# Editing a nanobody against a glutaredoxin domain

The target is a glutaredoxin domain-containing protein from unclassified Candidatus Aminicenantes. Its site combines a helical surface bearing positive charges with neighbouring loops that offer hydrophobic side chains and exposed backbone.

Target sequence: MDYLLFAYPNCNKCETLKKRLAETETAYAEYNLTQTQGKAKIREFINVIKRDDKGAIILPTLVAHTQGIVRAVINSAEEFDGWSKSRG

Starting nanobody: EVQLLESGGGLVQPGGSLRLSCAASGRPISDFDMAWFRQAPGKERELVSEIFDDGGIRYADSVKGRFTISRDNSKNTLYLQMNSLKPEDTAVYYCNAILYAGGEVLVYWGQGTLVTVSS

Predicted starting complex, target first:
């Protein structure tokens, strides 16, 4: 299972999720959305990324995948906890 | 109130060319990362090409060398020049814009324009 984290600087929910990932020793690749590299990467997942009622991407976004196949899209530490418990 | 309107689709023979346009309103097109996506019947929407707000450009491997993305800031319009068209290019083509503004990431889509490549 591989994880991609899409985050913006000065995002409290992003920091909360990163702390949870560190606590569980979960490896991830971080993509900063102020940088072209992060902007390019998130477009690869535009079909699965969740948006709010105003059309904004819900941040943070953690994509769980196996060899490019998306298994989950996680938007909070709580959702990550539920996802982690459901993995066998 | 950002709106995107695609045009230029149609029926074309294999080997032919089309130029798609995406007219933007509500903000200068230079504020956005812009892209073309396409969706063939029964398939997922896929990235064709993108142009970032800093001018960087990417193409999907399947269209590289045949398609050219460009923008004209004075006309507030994104273009996709499609050459050497193949039946596999048949799809609805969508204009996409992403605005990175103050910790928010706003996503806009056009309604699409149909391109049919058939003899």
């Amino acid at each position: 299972m591989d994880y991609l984290l899409f985050a913006y600087p000065n995002c409290n929910k992003c920091e909360t999720l990163k702390k949870r990932l560190a606590e569980t020793e979960t490896a991830y690749a971080e993509y900063n959305l102020t940088q072209t590299q992060g902007k390019a990467k998130i477009r690869e997942f535009i079909n699965v990324i969740k948006r709010d009622d105003k059309g904004a991407i819900i941040l943070p976004t953690l994509v769980a995948h196996t060899q490019g196949i998306v298994r989950a899209v996680i938007n909070s530490a709580e959702e990550f906890d539920g996802w982690s418990k459901s993995r066998g | 109130e950002v709106q995107l309107l695609e045009s230029g689709g149609g029926l074309v023979q294999p080997g032919g060319s089309l130029r798609l346009s995406c007219a933007a309103s509500g903000r200068p097109i230079s504020d956005f990362d812009m892209a073309w996506f396409r969706q063939a019947p029964g398939k997922e929407r896929e990235l064709v090409s993108e142009i970032f707000d800093d001018g960087g450009i990417r193409y999907a491997d399947s269209v590289k060398g045949r398609f050219t993305i460009s923008r004209d800031n004075s006309k507030n319009t994104l273009y996709l020049q499609m050459n050497s068209l193949k039946p596999e290019d048949t799809a609805v083509y969508y204009c996409n814009a992403i605005l990175y503004a103050g910790g928010e990431v706003l996503v806009y889509w056009g309604q699409g324009t149909l391109v049919t490549v058939s003899s």

All structures and binding effects here are computed, not measured in a laboratory. Numbering runs sequentially along each chain, without an antibody scheme. Each mutant carries one edit to the nanobody and is compared with the parent, the best design so far.

## Val107Gln

Does Val107Gln compromise binding?

Prediction: Yes, severely. In CDR3, Val107 packs against target Ile46, Arg51 and Ile57 and forms backbone hydrogen bonds. The mutant cannot be placed reliably, perhaps because a longer, polar side chain fits this largely hydrophobic spot poorly.

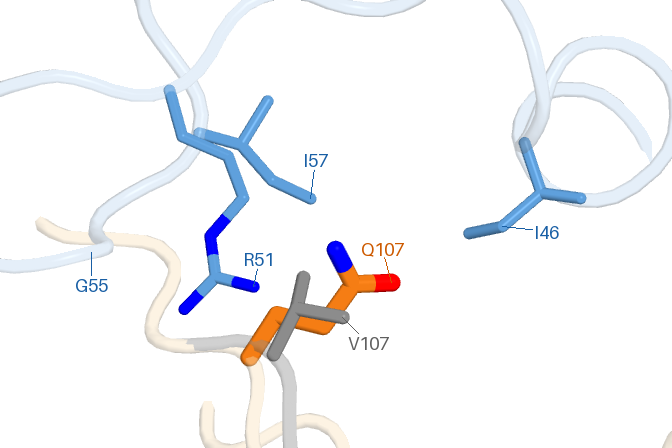
Val107Gln near target Ile46, Arg51, Gly55 and Ile57, with the old side chain gray, the new one orange and target residues blue. Throughout, dashed lines are the polar contacts of just the one model drawn; only those that persist from model to model count as bonds in the text.

## Asp33Leu

How does Asp33Leu affect recognition of the target?

Prediction: Recognition suffers. This CDR1 position keeps its backbone hydrogen bond to target Arg43 and gains packing on Lys39, but the binder's Asp54 and Arg58 lose contacts. Removing a negative charge beside these basic target residues may be the cost.

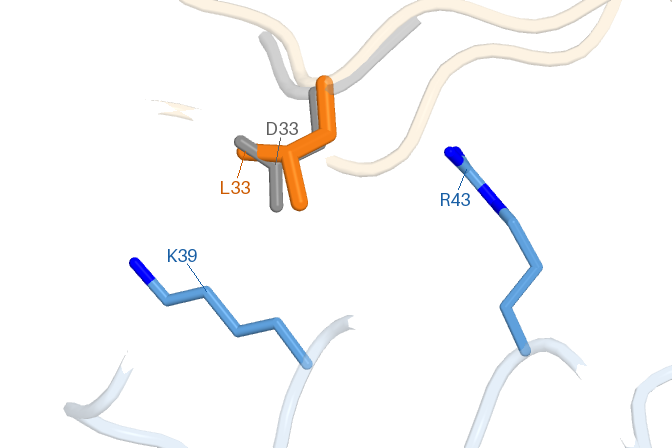
Asp33Leu with target Lys39 and Arg43.

## Ile98Leu

Does Ile98Leu strengthen the binder's hold?

Prediction: Yes, it strengthens binding. Both side chains pack from CDR3 against target Arg43, so the contacts do not explain the gain; leucine's branching may simply fit better. This mutant becomes the parent.

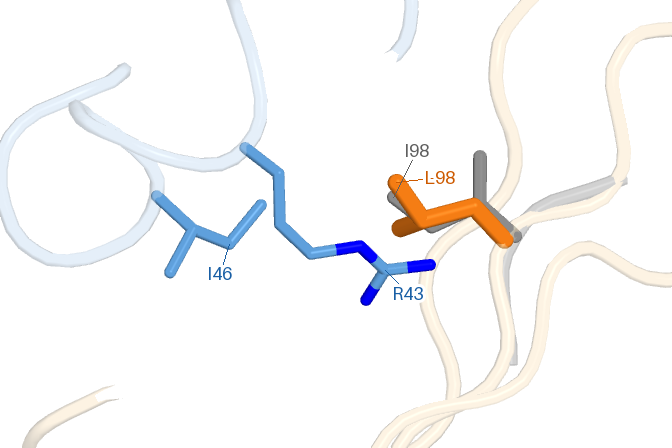
Ile98Leu with target Arg43 and Ile46.

## Leu106Tyr

Is binding compromised by Leu106Tyr?

Prediction: No, binding is intact. Either CDR3 residue rests on target Ala56, suggesting room for a ring. The binder's Glu104 loses a salt bridge to target Lys54 and approaches the like-charged Asp52, at no evident net cost. The parent keeps leucine.

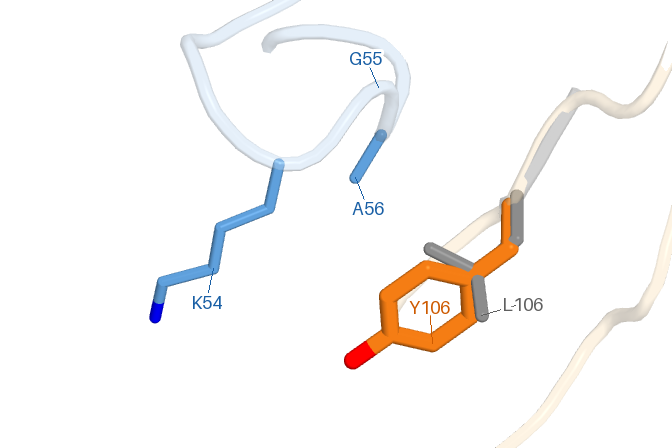
Leu106Tyr with target Lys54, Gly55 and Ala56.

## Phe52Leu

What does Phe52Leu do to recognition?

Prediction: Recognition suffers. The CDR2 ring lies across Thr36, Lys39 and Ala40 of the target helix, whereas leucine only grazes Thr36. Covering this surface seems to take a broad side chain.

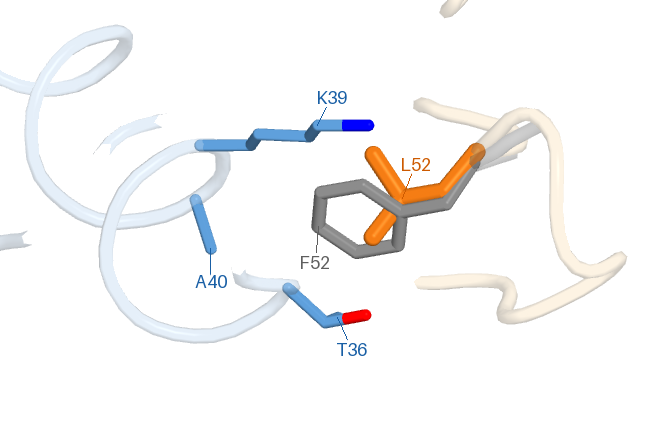
Phe52Leu with target Thr36, Lys39 and Ala40.

## Val107Leu

Does Val107Leu tighten the hold on the target?

Prediction: No, binding gets weaker. Leucine still packs on target Ile46 and Arg51 but leaves Ile57, and contacts shift across the interface. Considering glutamine too, we can infer that both compactness and hydrophobicity matter here.

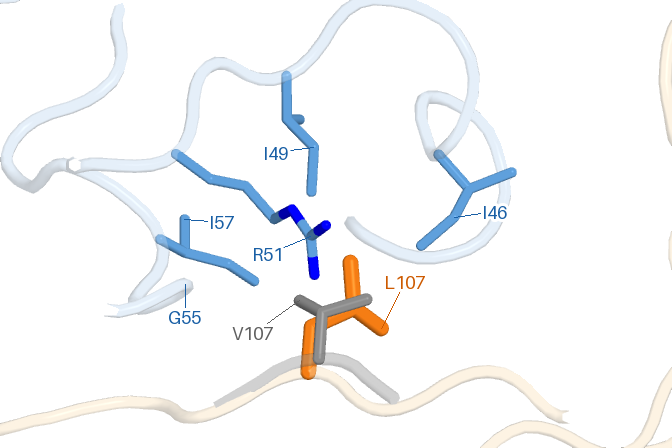
Val107Leu with target Ile46, Arg51, Gly55 and Ile57.

## Gly103Asn

Does Gly103Asn compromise binding?

Prediction: It doesn't; it strengthens it. Glycine in CDR3 only brushes target Tyr8 and Leu59, while asparagine packs on Tyr8, plausibly filling unused space. The edit joins Ile98Leu in the parent.

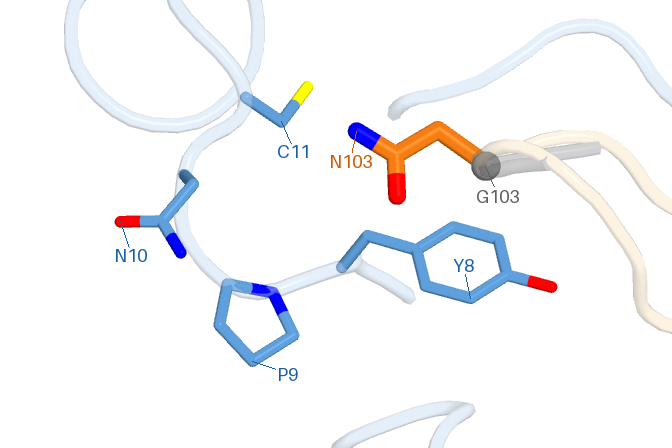
Gly103Asn with target Tyr8, Pro9, Asn10 and Cys11.

## Phe52Leu with Asn103 present

How does Phe52Leu affect recognition in this parent?

Prediction: Recognition suffers again. Packing across the target helix dwindles to a faint touch on Thr36, and the binder's Tyr100 also leaves target Leu33. The ring appears to matter in both backgrounds.

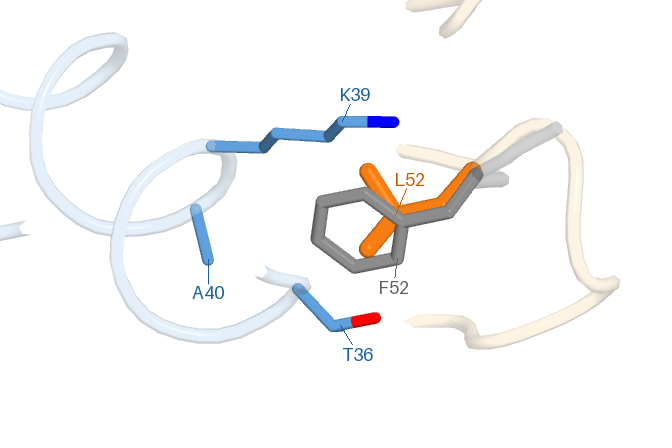
Phe52Leu with target Thr36, Lys39 and Ala40.

## Asn96Glu

Does Asn96Glu strengthen the hold?

Prediction: No, binding gets much weaker. At the base of CDR3, a hydrogen bond to target Arg43 becomes a salt bridge, while the binder's Arg58 loses its bond to target Ala40. Since the binder's Glu50 already pairs with Arg43, another acid may crowd the site or be costly to bury.

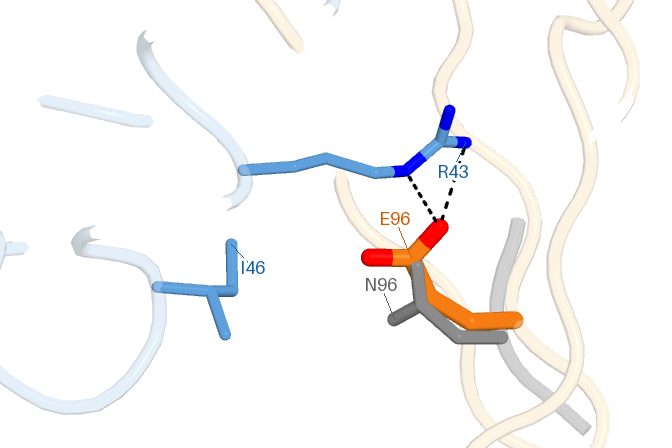
Asn96Glu with target Arg43 and Ile46.

## Tyr100Arg

Does Tyr100Arg compromise binding?

Prediction: Yes, binding is compromised. Tyrosine in CDR3 packs on target Leu33 and Lys39. Arginine instead contacts Tyr8 and Thr34, hydrogen-bonding to the former, and the binder's Glu50, Arg58 and Glu104 lose contacts. Its positive charge may be unwelcome near target Lys39.

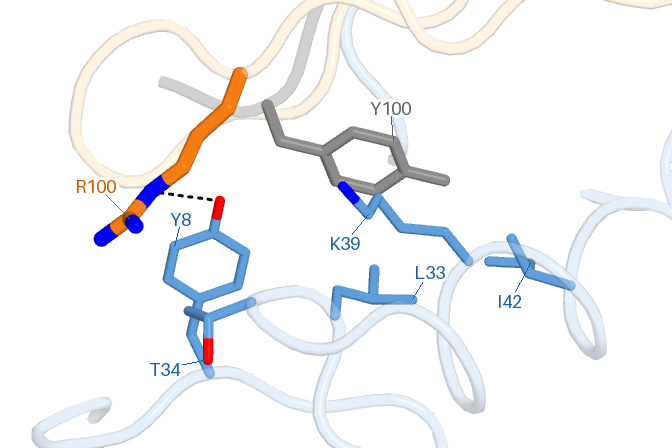
Tyr100Arg with target Tyr8, Leu33, Thr34 and Lys39.

## Val105Ala

What happens to recognition with Val105Ala?

Prediction: Recognition suffers greatly. Val105 in CDR3 packs on target Tyr8 and Ile57 and pairs with the Ile57 backbone. With alanine, no dependable binding arrangement emerges, suggesting that a lone methyl group cannot anchor the loop.

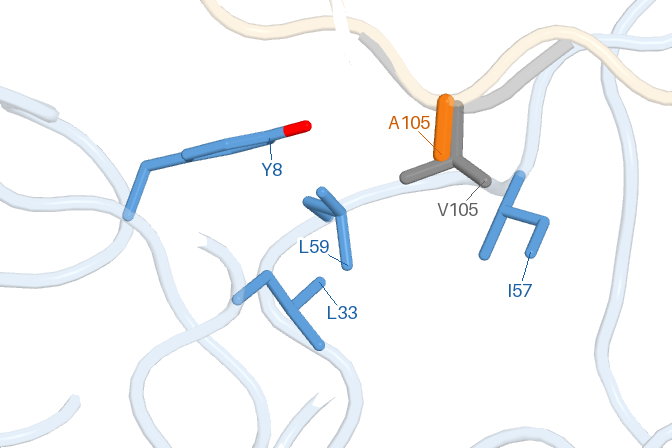
Val105Ala with target Tyr8, Leu33, Ile57 and Leu59.

## Leu98Tyr

Does Leu98Tyr strengthen the binder's grip?

Prediction: No, binding gets much weaker. Tyrosine reaches beyond target Arg43 to Ile46 and Ile57, but the binder's Phe37 leaves Arg43 and its Arg58 leaves Ala40. The ring probably wedges apart surfaces that accommodate isoleucine or, better, leucine.

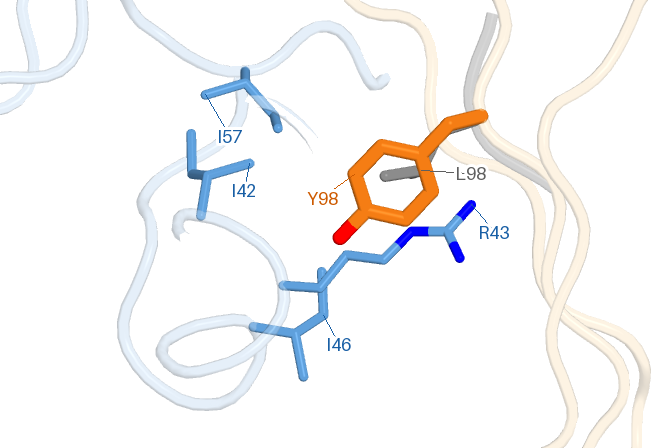
Leu98Tyr with target Arg43, Ile46 and Ile57.

## Arg58Met

Is binding compromised by Arg58Met?

Prediction: Yes, it weakens. Arginine in CDR2 packs on target Ala40 and hydrogen-bonds to its backbone. Methionine lacks a side-chain donor and settles into no lasting contact, which likely explains the loss.

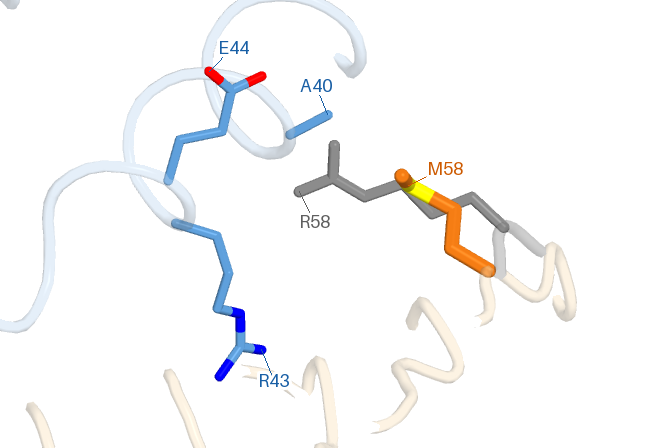
Arg58Met with target Ala40, Arg43 and Glu44.

## Glu104Gln

How does Glu104Gln affect recognition?

Prediction: Recognition looks essentially the same. This CDR3 residue hydrogen-bonds to target Tyr8 through its backbone either way, so its charge seems dispensable. The parent keeps glutamate.

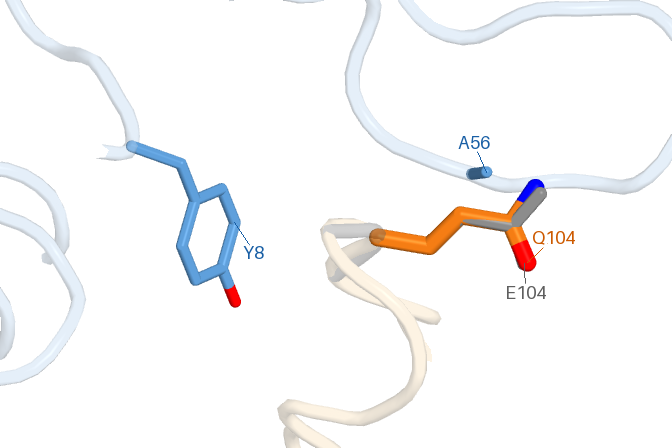
Glu104Gln with target Tyr8 and Ala56.

## Val105Leu

Does Val105Leu strengthen the hold?

Prediction: No, binding gets much weaker. Leucine retains its contacts with target Ile57 but trades Tyr8 for Leu33 and Ile42, while the binder's Glu50, Arg58 and Tyr100 lose packing on the helix. With alanine also faring badly, this pocket appears sized for valine.

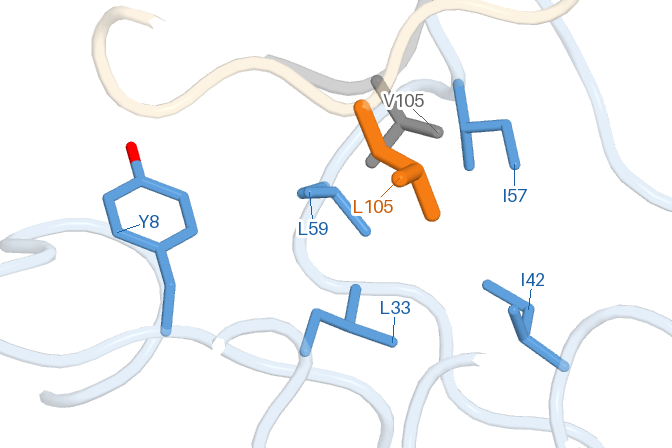
Val105Leu with target Tyr8, Leu33, Ile42 and Ile57.

## Tyr100Glu

Does Tyr100Glu compromise binding?

Prediction: No, binding is intact. Glutamate exchanges packing on target Leu33 and Lys39 for a touch on Thr34 and a salt bridge to Lys39, with gains and losses elsewhere. Charge pairing may offset the missing ring, as arginine's charge could not. Tyrosine stays in the parent.

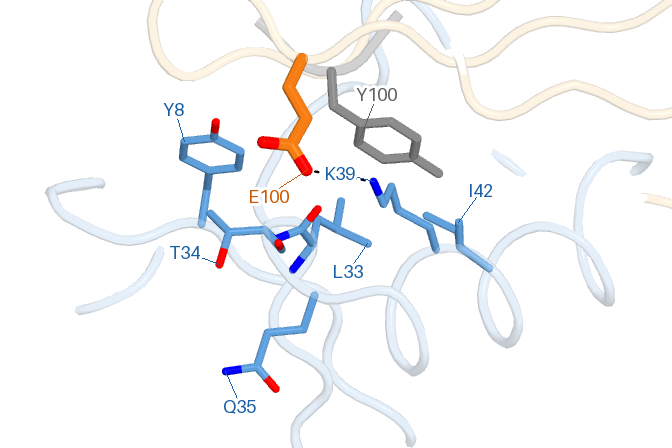
Tyr100Glu with target Leu33, Thr34 and Lys39.

## Ala35Arg

What does Ala35Arg do to recognition?

Prediction: Recognition suffers greatly. Alanine in CDR1 lightly contacts target Arg43, and the mutant's position on the target is uncertain. A long, positive side chain probably both crowds and repels Arg43.

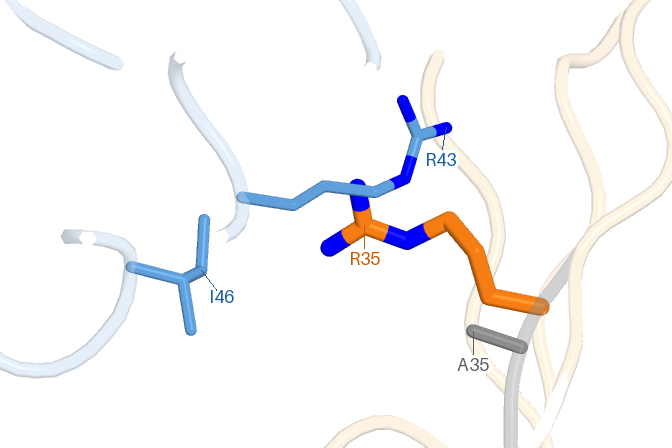
Ala35Arg with target Arg43 and Ile46.

## Met34Val

Does Met34Val strengthen the binder's hold?

Prediction: Yes, it strengthens binding. Either CDR1 residue scarcely meets target Arg43, but the binder's Asp33 gains a salt bridge to Arg43 and its Asp53 gains packing on target Lys39. The effect is probably indirect, through the positioning of nearby residues. This edit is kept.

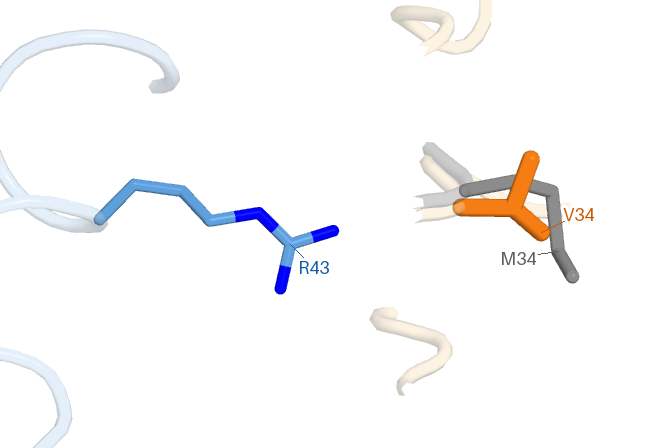
Met34Val with target Arg43.

## What this target wants

The best design combines Met34Val, Ile98Leu and Gly103Asn. It is predicted to bind far better than the starting nanobody, with a confidently modelled interface.

Final nanobody: EVQLLESGGGLVQPGGSLRLSCAASGRPISDFDVAWFRQAPGKERELVSEIFDDGGIRYADSVKGRFTISRDNSKNTLYLQMNSLKPEDTAVYYCNALLYAGNEVLVYWGQGTLVTVSS

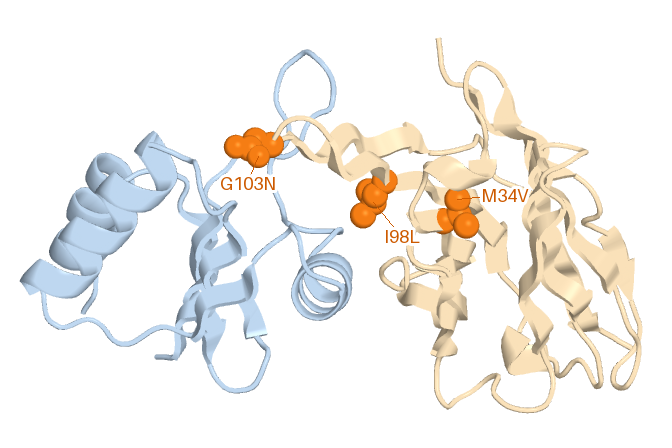
The final complex, with the target pale blue, the binder pale orange and side chains that differ from the start as orange spheres.

On the helix, the predictions favor surrounding target Arg43 with the binder's acidic Asp33 and Glu50, neutral Asn96 and hydrophobic Leu98 and Phe37, with valine at 34 and a small residue at 35. The binder's Asp53 pairs with target Lys39, its Phe52 ring covers Thr36 and Ala40, and its Arg58 donates a hydrogen bond to the Ala40 backbone.

Along the target loops, they favor valines at binder positions 105 and 107, which pack on target Ile57 and pair with the backbones of Ile57 and Gly55, respectively. The binder's Asn103 packs on target Tyr8 and, in the final model, hydrogen-bonds to the Asn10 backbone. There is more latitude at binder positions 100 (tyrosine or glutamate), 104 (glutamate or glutamine) and 106 (leucine or tyrosine).

The predictions argue against resizing either valine, removing the side chains that work at 33, 52 and 58, or placing arginine at 35 or 100, an acid at 96 or a bulky ring at 98. An added contact or salt bridge is no guarantee of better modelled binding when the rest of the interface has to give way.